# A nanobody against a NIPSNAP protein from Bowmanella denitrificans

The target is a NIPSNAP family protein from Bowmanella denitrificans, possibly a single domain of it. Its site is mostly helical, with L21, N25, Q28 and I29 in one stretch and P74, A75, Q78, N79 and F82 in another, just after the loop residue D73. Nothing here was tested at the bench: all structures and effects on binding are computed.

Target sequence: MTITCFIRYRLDPAKLDSFRLYAQNWAQIIPACGGQLVGYFLPYEGCNVEGFGLISFASLAEYEAYRQRLKQDPAAKQNFKFAQQEGFILAEYRTFLEAEAQSYLSLVSAGQANDCRHL

Starting nanobody: QVQLVESGGSLVQPGGSLRLSCAASGRTFSGFIMGWFRQAPGKEREFVAAINAKTGSTNYADSAKGRFTLSRDNTKNTVYLQMNSLKPDDTAVYYCAAALPLYRYTEADDYIYWGQGTQVTVSS

Folding the sequences together gives this model.
């Protein structure tokens, strides 16, 4: 079973470049700490204040172990401090969802394309 | 455990050259800013050069421009500082450091990983 931590961010629209940098930094930190990063999504058209981050885990136990690794990781601490200092995140909401297995597509296979869960 | 280990520091005559290396281990640094700082006796640690390991973009302190060249080899998780036309004022302990690619990287306080340093001495 795959669970996905679905993070919704309410953002300061004047500081989207800072959120973009924040998201780029997570792309290497999250996998190094054991999270399967699905992606970060920035405002594009329509609403200009919402962003999203989606990270998958095999279980809540693995999510908790990941959180402990994040707490100890100097790069994660630096990225969190960056967000705190710049203030581009106005609110953050987390929901833990079950990924429906037949619809879930892993980005890990994008460069390998050998065994994709596409129909 | 993340480690940065500098090497290549030595005694050299004025006008000489040295190549410093910083070998990183414990994680991949291809998405980091890798920096060199130096500290002479009685002075504060000062910025020398930095490279964005992902893009290859470099930034040099005024004292290093034209004389020092920073390069990287991501396959070896290593950065190199080629120092030419060395002067007695370049005498210092040289430190390798790493930081996330944020808005600035000339300030030592923004670096989260540090090596132990390698001594460079330029004597007449």
């Amino acid at each position: 079973m795959t669970i996905t931590c679905f993070i919704r961010y309410r953002l300061d629209p004047a500081k989207l470049d800072s959120f973009r940098l924040y998201a780029q930094n997570w792309a290497q930190i999250i996998p190094a700490c054991g999270g399967q990063l699905v992606g970060y999504f920035l405002p594009y058209e329509g609403c200009n204040v919402e962003g999203f981050g989606l990270i998958s885990f095999a279980s809540l136990a693995e999510y908790e172990a990941y959180r402990q690794r994040l707490k100890q990781d100097p790069a994660a601490k630096q990225n969190f401090k960056f967000a705190q200092q710049e203030g581009f995140i106005l609110a953050e909401y987390r929901t833990f969802l079950e990924a429906e297995a037949q619809s879930y597509l892993s980005l890990v296979s994008a460069g390998q394309a050998n065994d994709c869960r596409h129909l | 455990q993340v480690q940065l280990v500098e090497s290549g520091g030595s005694l050299v005559q004025p006008g000489g050259s040295l190549r410093l290396s910083c070998a990183a281990s414990g994680r991949t640094f291809s998405g980091f800013i890798m920096g060199w700082f130096r500290q002479a006796p009685g002075k504060e640690r000062e910025f020398v050069a930095a490279i964005n390991a992902k893009t290859g973009s470099t930034n040099y302190a005024d004292s290093a421009k034209g004389r020092f060249t920073l390069s990287r080899d991501n396959t070896k998780n290593t950065v190199y500082l080629q120092m030419n036309s060395l002067k007695p004022d370049d005498t210092a302990v040289y430190y390798c450091a790493a930081a996330l690619p944020l808005y600035r990287y000339t300030e030592a306080d923004d670096y989260i990983y540090w090596g132990q340093g390698t001594q460079v001495t330029v004597s007449s």

Numbering runs sequentially along each chain, without an antibody scheme. The binder's CDR1 puts R27 in a salt bridge with target D73, while CDR3 lays L100, L102, Y103, I112 and Y113 against the helices. Each variant is made from, and compared with, the best design so far, called the parent.

## CDR1 and the middle of CDR3

Introducing F to I at position 29 of the binder increases its predicted affinity. Neither side chain makes steady contact with the target, but nearby R27 gains packing on target A32 while F32 loses it on target A75. The effect is probably indirect, through the shape of CDR1. This variant becomes the parent.

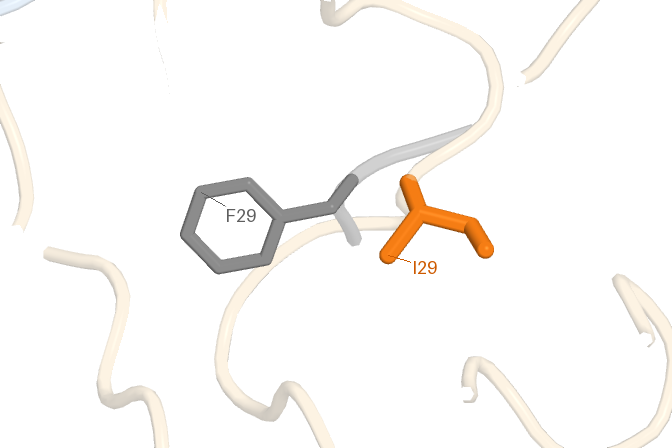
F to I at position 29, with no target residue near enough to draw; close-ups show old side chains gray, new ones orange and target residues blue. In every panel, a dashed line is a polar contact in that particular model; the discussion ignores those that don't recur across predictions.

With L to T at position 100, in CDR3, predicted affinity falls sharply, and the complex cannot be modelled reliably. The leucine lies against target N25, I29, A75, Q78 and N79, with a backbone hydrogen bond to Q78. Threonine, short and polar, probably cannot bridge the two helices in that way.

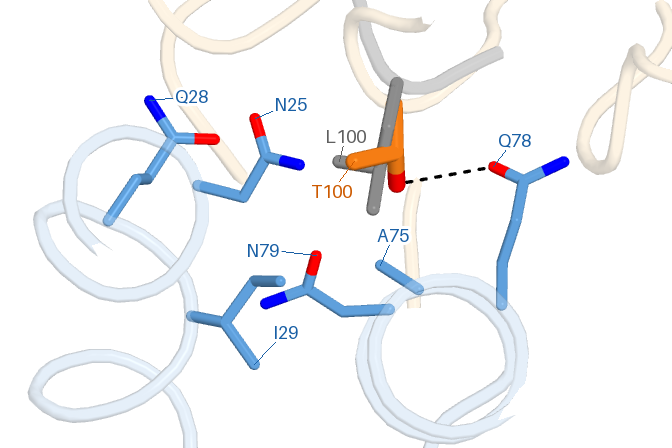
L to T at position 100, beside target N25, I29, A75, Q78 and N79.

If T to A at position 28, A to T at 99 and Y to P at 103 are made together, binding is expected to improve. A28 gains a backbone hydrogen bond to target Q28, and T99's hydroxyl offers a partner for target Q78, to which it now bonds. P103 keeps the tyrosine's contact with target L21 but gives up S18, F82 and E86. No single change can take the credit, and all three carry forward.

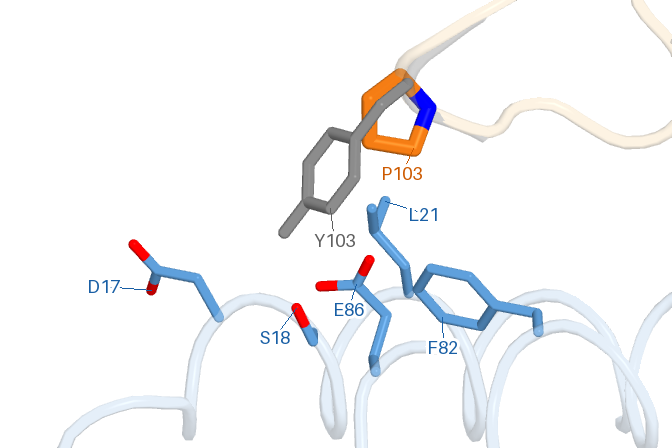
Y to P at position 103, beside target S18, L21, F82 and E86.

The variant with P to V at position 103 shows reduced binding in the prediction. Proline rests on target L21, whereas valine finds no lasting contact. Branched valine may suit this bend in the loop less well, and the parent keeps proline.

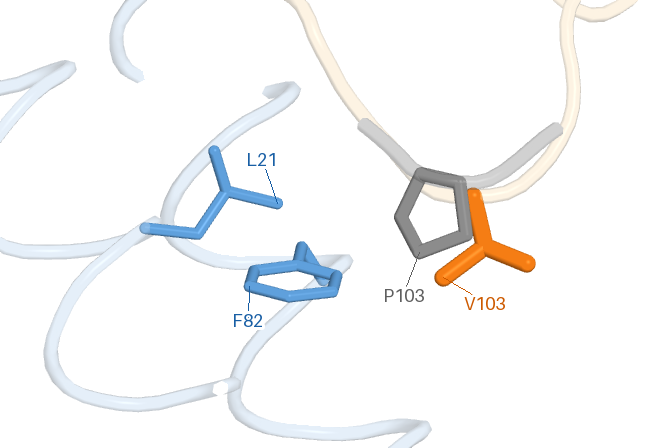
P to V at position 103, near target L21 and F82.

## The surface around target Q28, P74 and Q78

Combining R to D at position 27, T to Q at 99, P to I at 103 and I to Y at 112 gives far weaker predicted binding, with no dependable placement on the target. Aspartate would face target D73 with a like charge, and tyrosine may crowd the spot where I112 meets P74, A75 and Q78. Either could contribute.

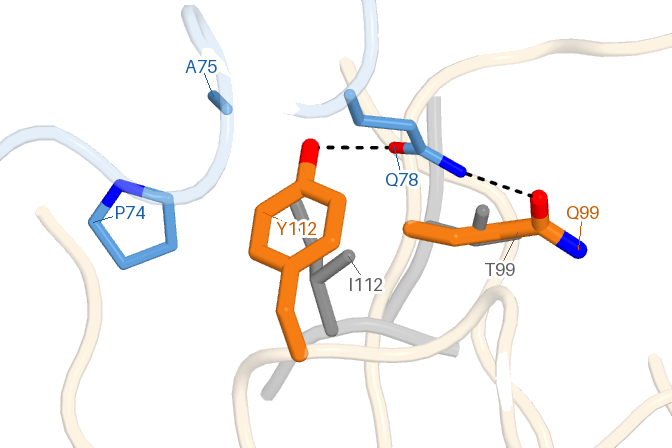
I to Y at position 112 and T to Q at 99, beside target P74, A75 and Q78.

Introducing A to T at position 28, I to F at 29, K to R at 54 and I to A at 112 greatly decreases predicted affinity. The CDR1 reversions come with loss of the backbone bond to target Q28 and of R27's contact with target A32. The smaller A112 no longer reaches target A75, and position 54, in CDR2, stays off the interface. New contacts from binder F32 and Y113 apparently do not compensate.

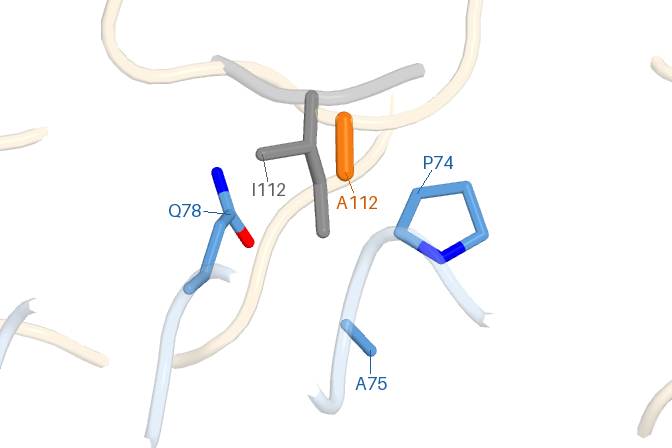
I to A at position 112, beside target P74, A75 and Q78.

With A to S at position 28, predicted affinity holds about level. Serine loses the backbone hydrogen bond to target Q28, which suggests that this bond counts for little on its own. The parent stays.

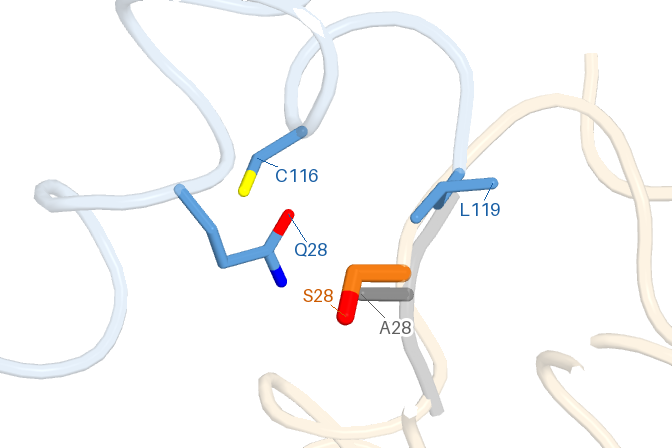
A to S at position 28, near target Q28, C116 and L119.

If L to V at position 100, P to I at 103, D to T at 110 and I to L at 112 are combined, binding is expected to suffer badly. No convincing complex emerges. In the parent, positions 100, 110 and 112 all meet target Q78, so this set probably disturbs its surroundings from several sides.

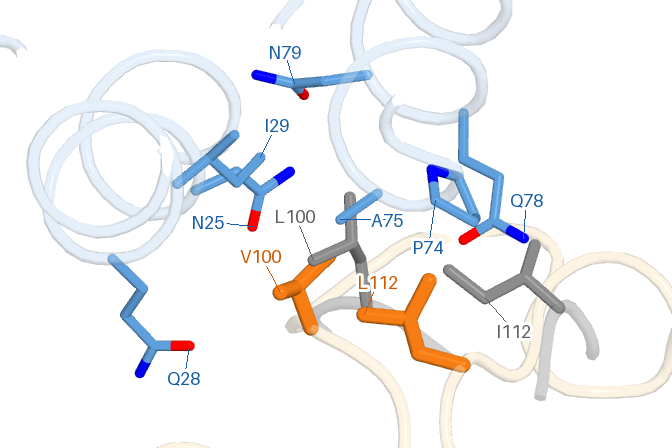
L to V at position 100 and I to L at 112, near target N25, I29, P74, A75 and Q78.

The variant with G to I at position 31, L to V at 100, P to D at 101 and Y to L at 113 shows greatly reduced predicted binding, and its position on the target is uncertain. G31 and P101 only graze the target in the parent, while Y113 lies on P74 and bonds to the backbone of A75. Shortening L100 is again a suspect, though not isolated.

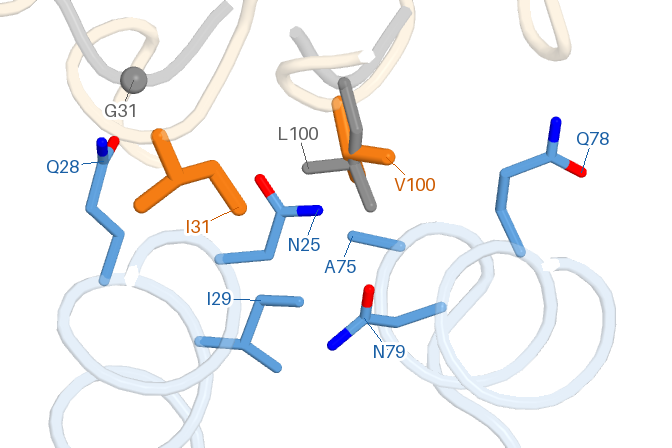
L to V at position 100 and G to I at 31, near target N25, Q28, I29 and Q78.

## CDR3 across the two helices

With A to R at position 28, T to I at 99, P to K at 101 and P to G at 103, the binder is predicted to bind more strongly than the parent. R28 keeps the backbone bond to target Q28. K101 gains one to target N25, perhaps because removing proline frees a backbone NH. I99 loses the bond to target Q78, G103 only brushes L21, and I112 and Y113 each shed a contact. The contacts alone hardly explain the gain, and the whole set becomes the parent.

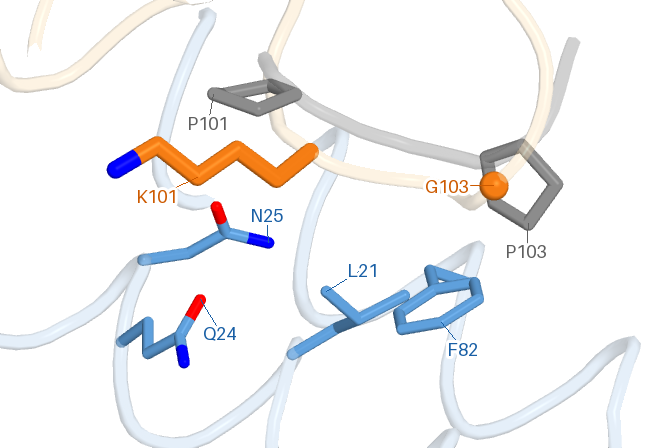
P to K at position 101 and P to G at 103, near target L21, Q24, N25 and F82.

Introducing I to T at position 112 greatly decreases predicted affinity. Isoleucine sits on target A75 and Q78, while threonine rests only on P74. L100 also loses its backbone bond to Q78, and R27 its contact with target Q28. The nonpolar bulk of isoleucine seems to help seat the whole binder.

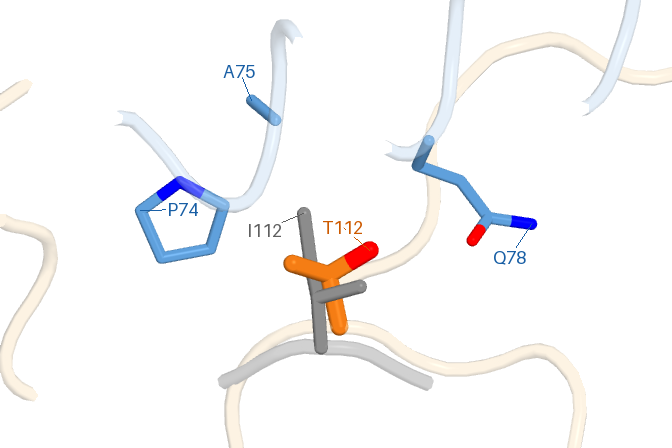
I to T at position 112, beside target P74, A75 and Q78.

With F to P at position 32, L to I at 100 and Y to K at 113, predicted affinity drops steeply and no trustworthy complex forms. Proline may distort CDR1, and lysine removes the ring lying on target P74. Isoleucine is hydrophobic like leucine but branches nearer the backbone, so it may fit poorly between the helices.

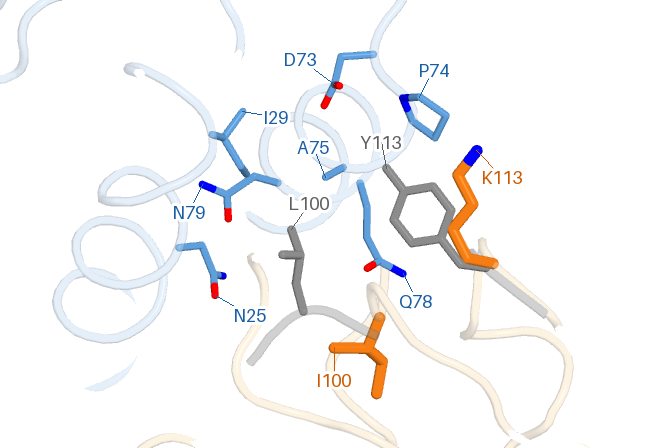
L to I at position 100 and Y to K at 113, laid onto the earlier design's pose, near target N25, I29, P74 and Q78.

## The patch around target F82

If G to N at position 31, F to L at 32, L to K at 102 and R to N at 104 are made, binding is expected to weaken severely, again without a reliable model of the complex. Of the replaced residues, only L102 packs firmly, on target Q78 and F82. A charge probably suits that patch poorly.

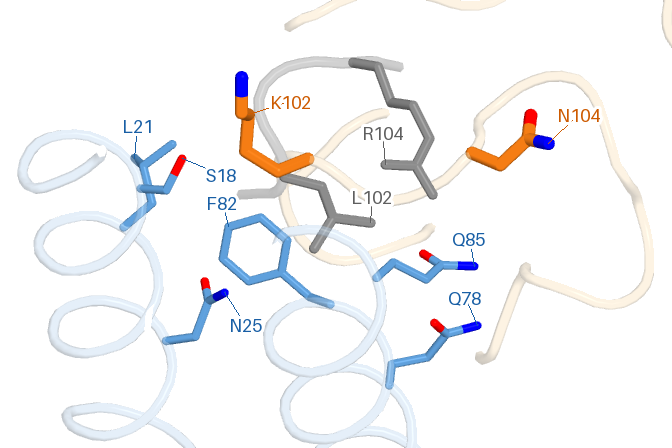
L to K at position 102 and R to N at 104, near target Q78, F82 and Q85.

The variant with I to V at position 99, L to F at 102, G to R at 103 and Y to H at 113 shows much poorer predicted binding. V99, F102 and H113 keep their predecessors' partners, and R103 adds a hydrogen bond to target S18 and a salt bridge to E86. The contacts do not account for the loss.

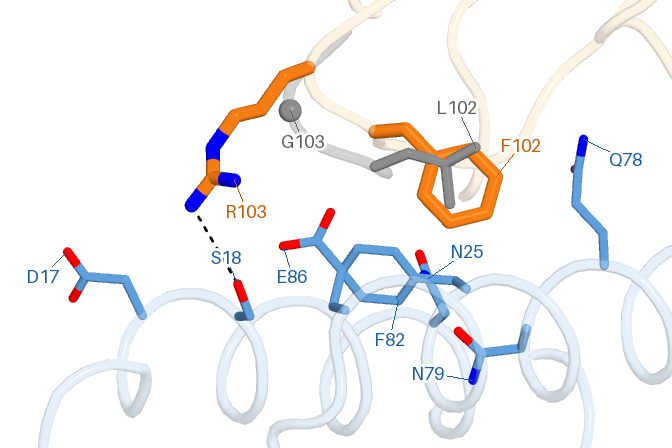
L to F at position 102 and G to R at 103, near target S18, Q78, F82 and E86.

With L to W at position 102 alone, the binder is predicted to bind far less strongly than the parent. Tryptophan keeps target Q78 and F82 and reaches Q85, and other binder residues gain packing, but K101 loses its backbone bond to target N25. The large ring may push the loop out of place.

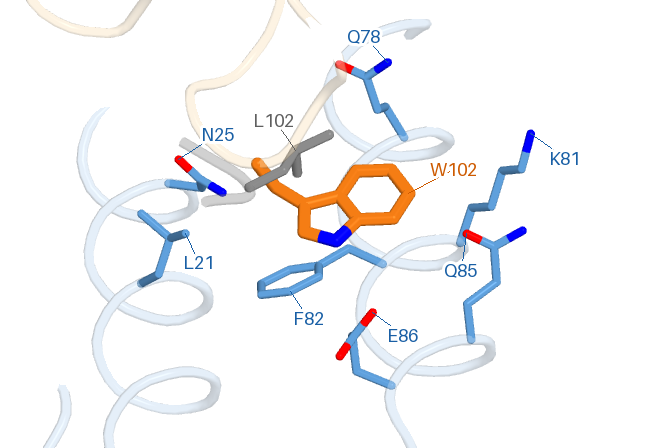
L to W at position 102, near target N25, Q78, F82 and Q85.

Introducing R to D at position 28, L to I at 102 and D to E at 110 decreases predicted affinity. Each keeps its target partners. R104 gains a bond to target Q85 and I112 regains P74, while R27 comes off target Q28. The contacts leave the cause unclear, and the parent stays.

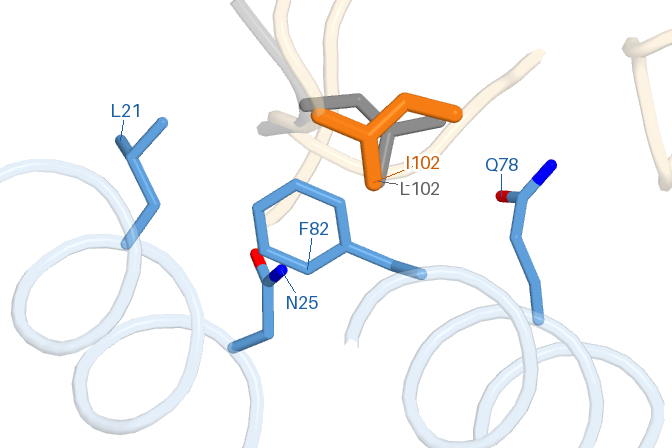
L to I at position 102, near target L21, N25, Q78 and F82.

## What the site asks of a binder

The best design overall carries R28, I29, I99, K101 and G103. It is predicted to bind far better than the start, with a confidently modelled interface.

Its sequence: QVQLVESGGSLVQPGGSLRLSCAASGRRISGFIMGWFRQAPGKEREFVAAINAKTGSTNYADSAKGRFTLSRDNTKNTVYLQMNSLKPDDTAVYYCAAILKLGRYTEADDYIYWGQGTQVTVSS

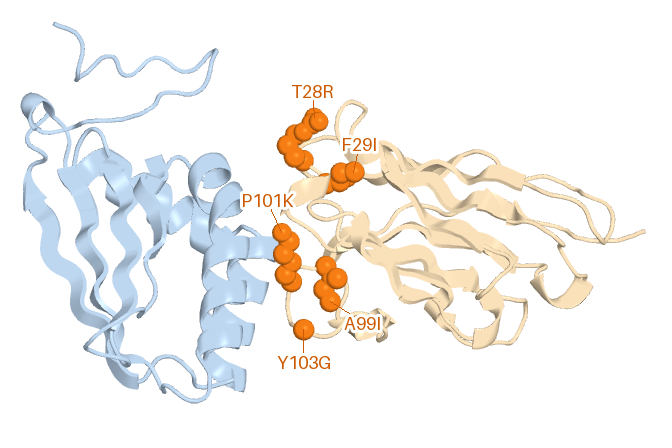
The final complex, target pale blue and binder pale orange, with side chains that differ from the start as orange spheres.

The predictions favor an aliphatic core around target Q78: binder L100 between the helices, L102 against F82 and I112 against A75. They argue against threonine at 100 or 112 and tryptophan at 102. Every other replacement at these positions also fares worse, though always alongside other changes.

Around that core, the favored design keeps a positive R27 opposite target D73, an aromatic Y113 on P74, and backbone bonds from K101 to N25 and D110 to Q78, none tested alone. Isoleucine is preferred to phenylalanine at binder position 29, apparently for loop shape. Position 103 carries proline or glycine in the improved CDR3 loops, and valine is disfavored. Extra contacts toward target Q85 and E86 are no guarantee of better predicted binding.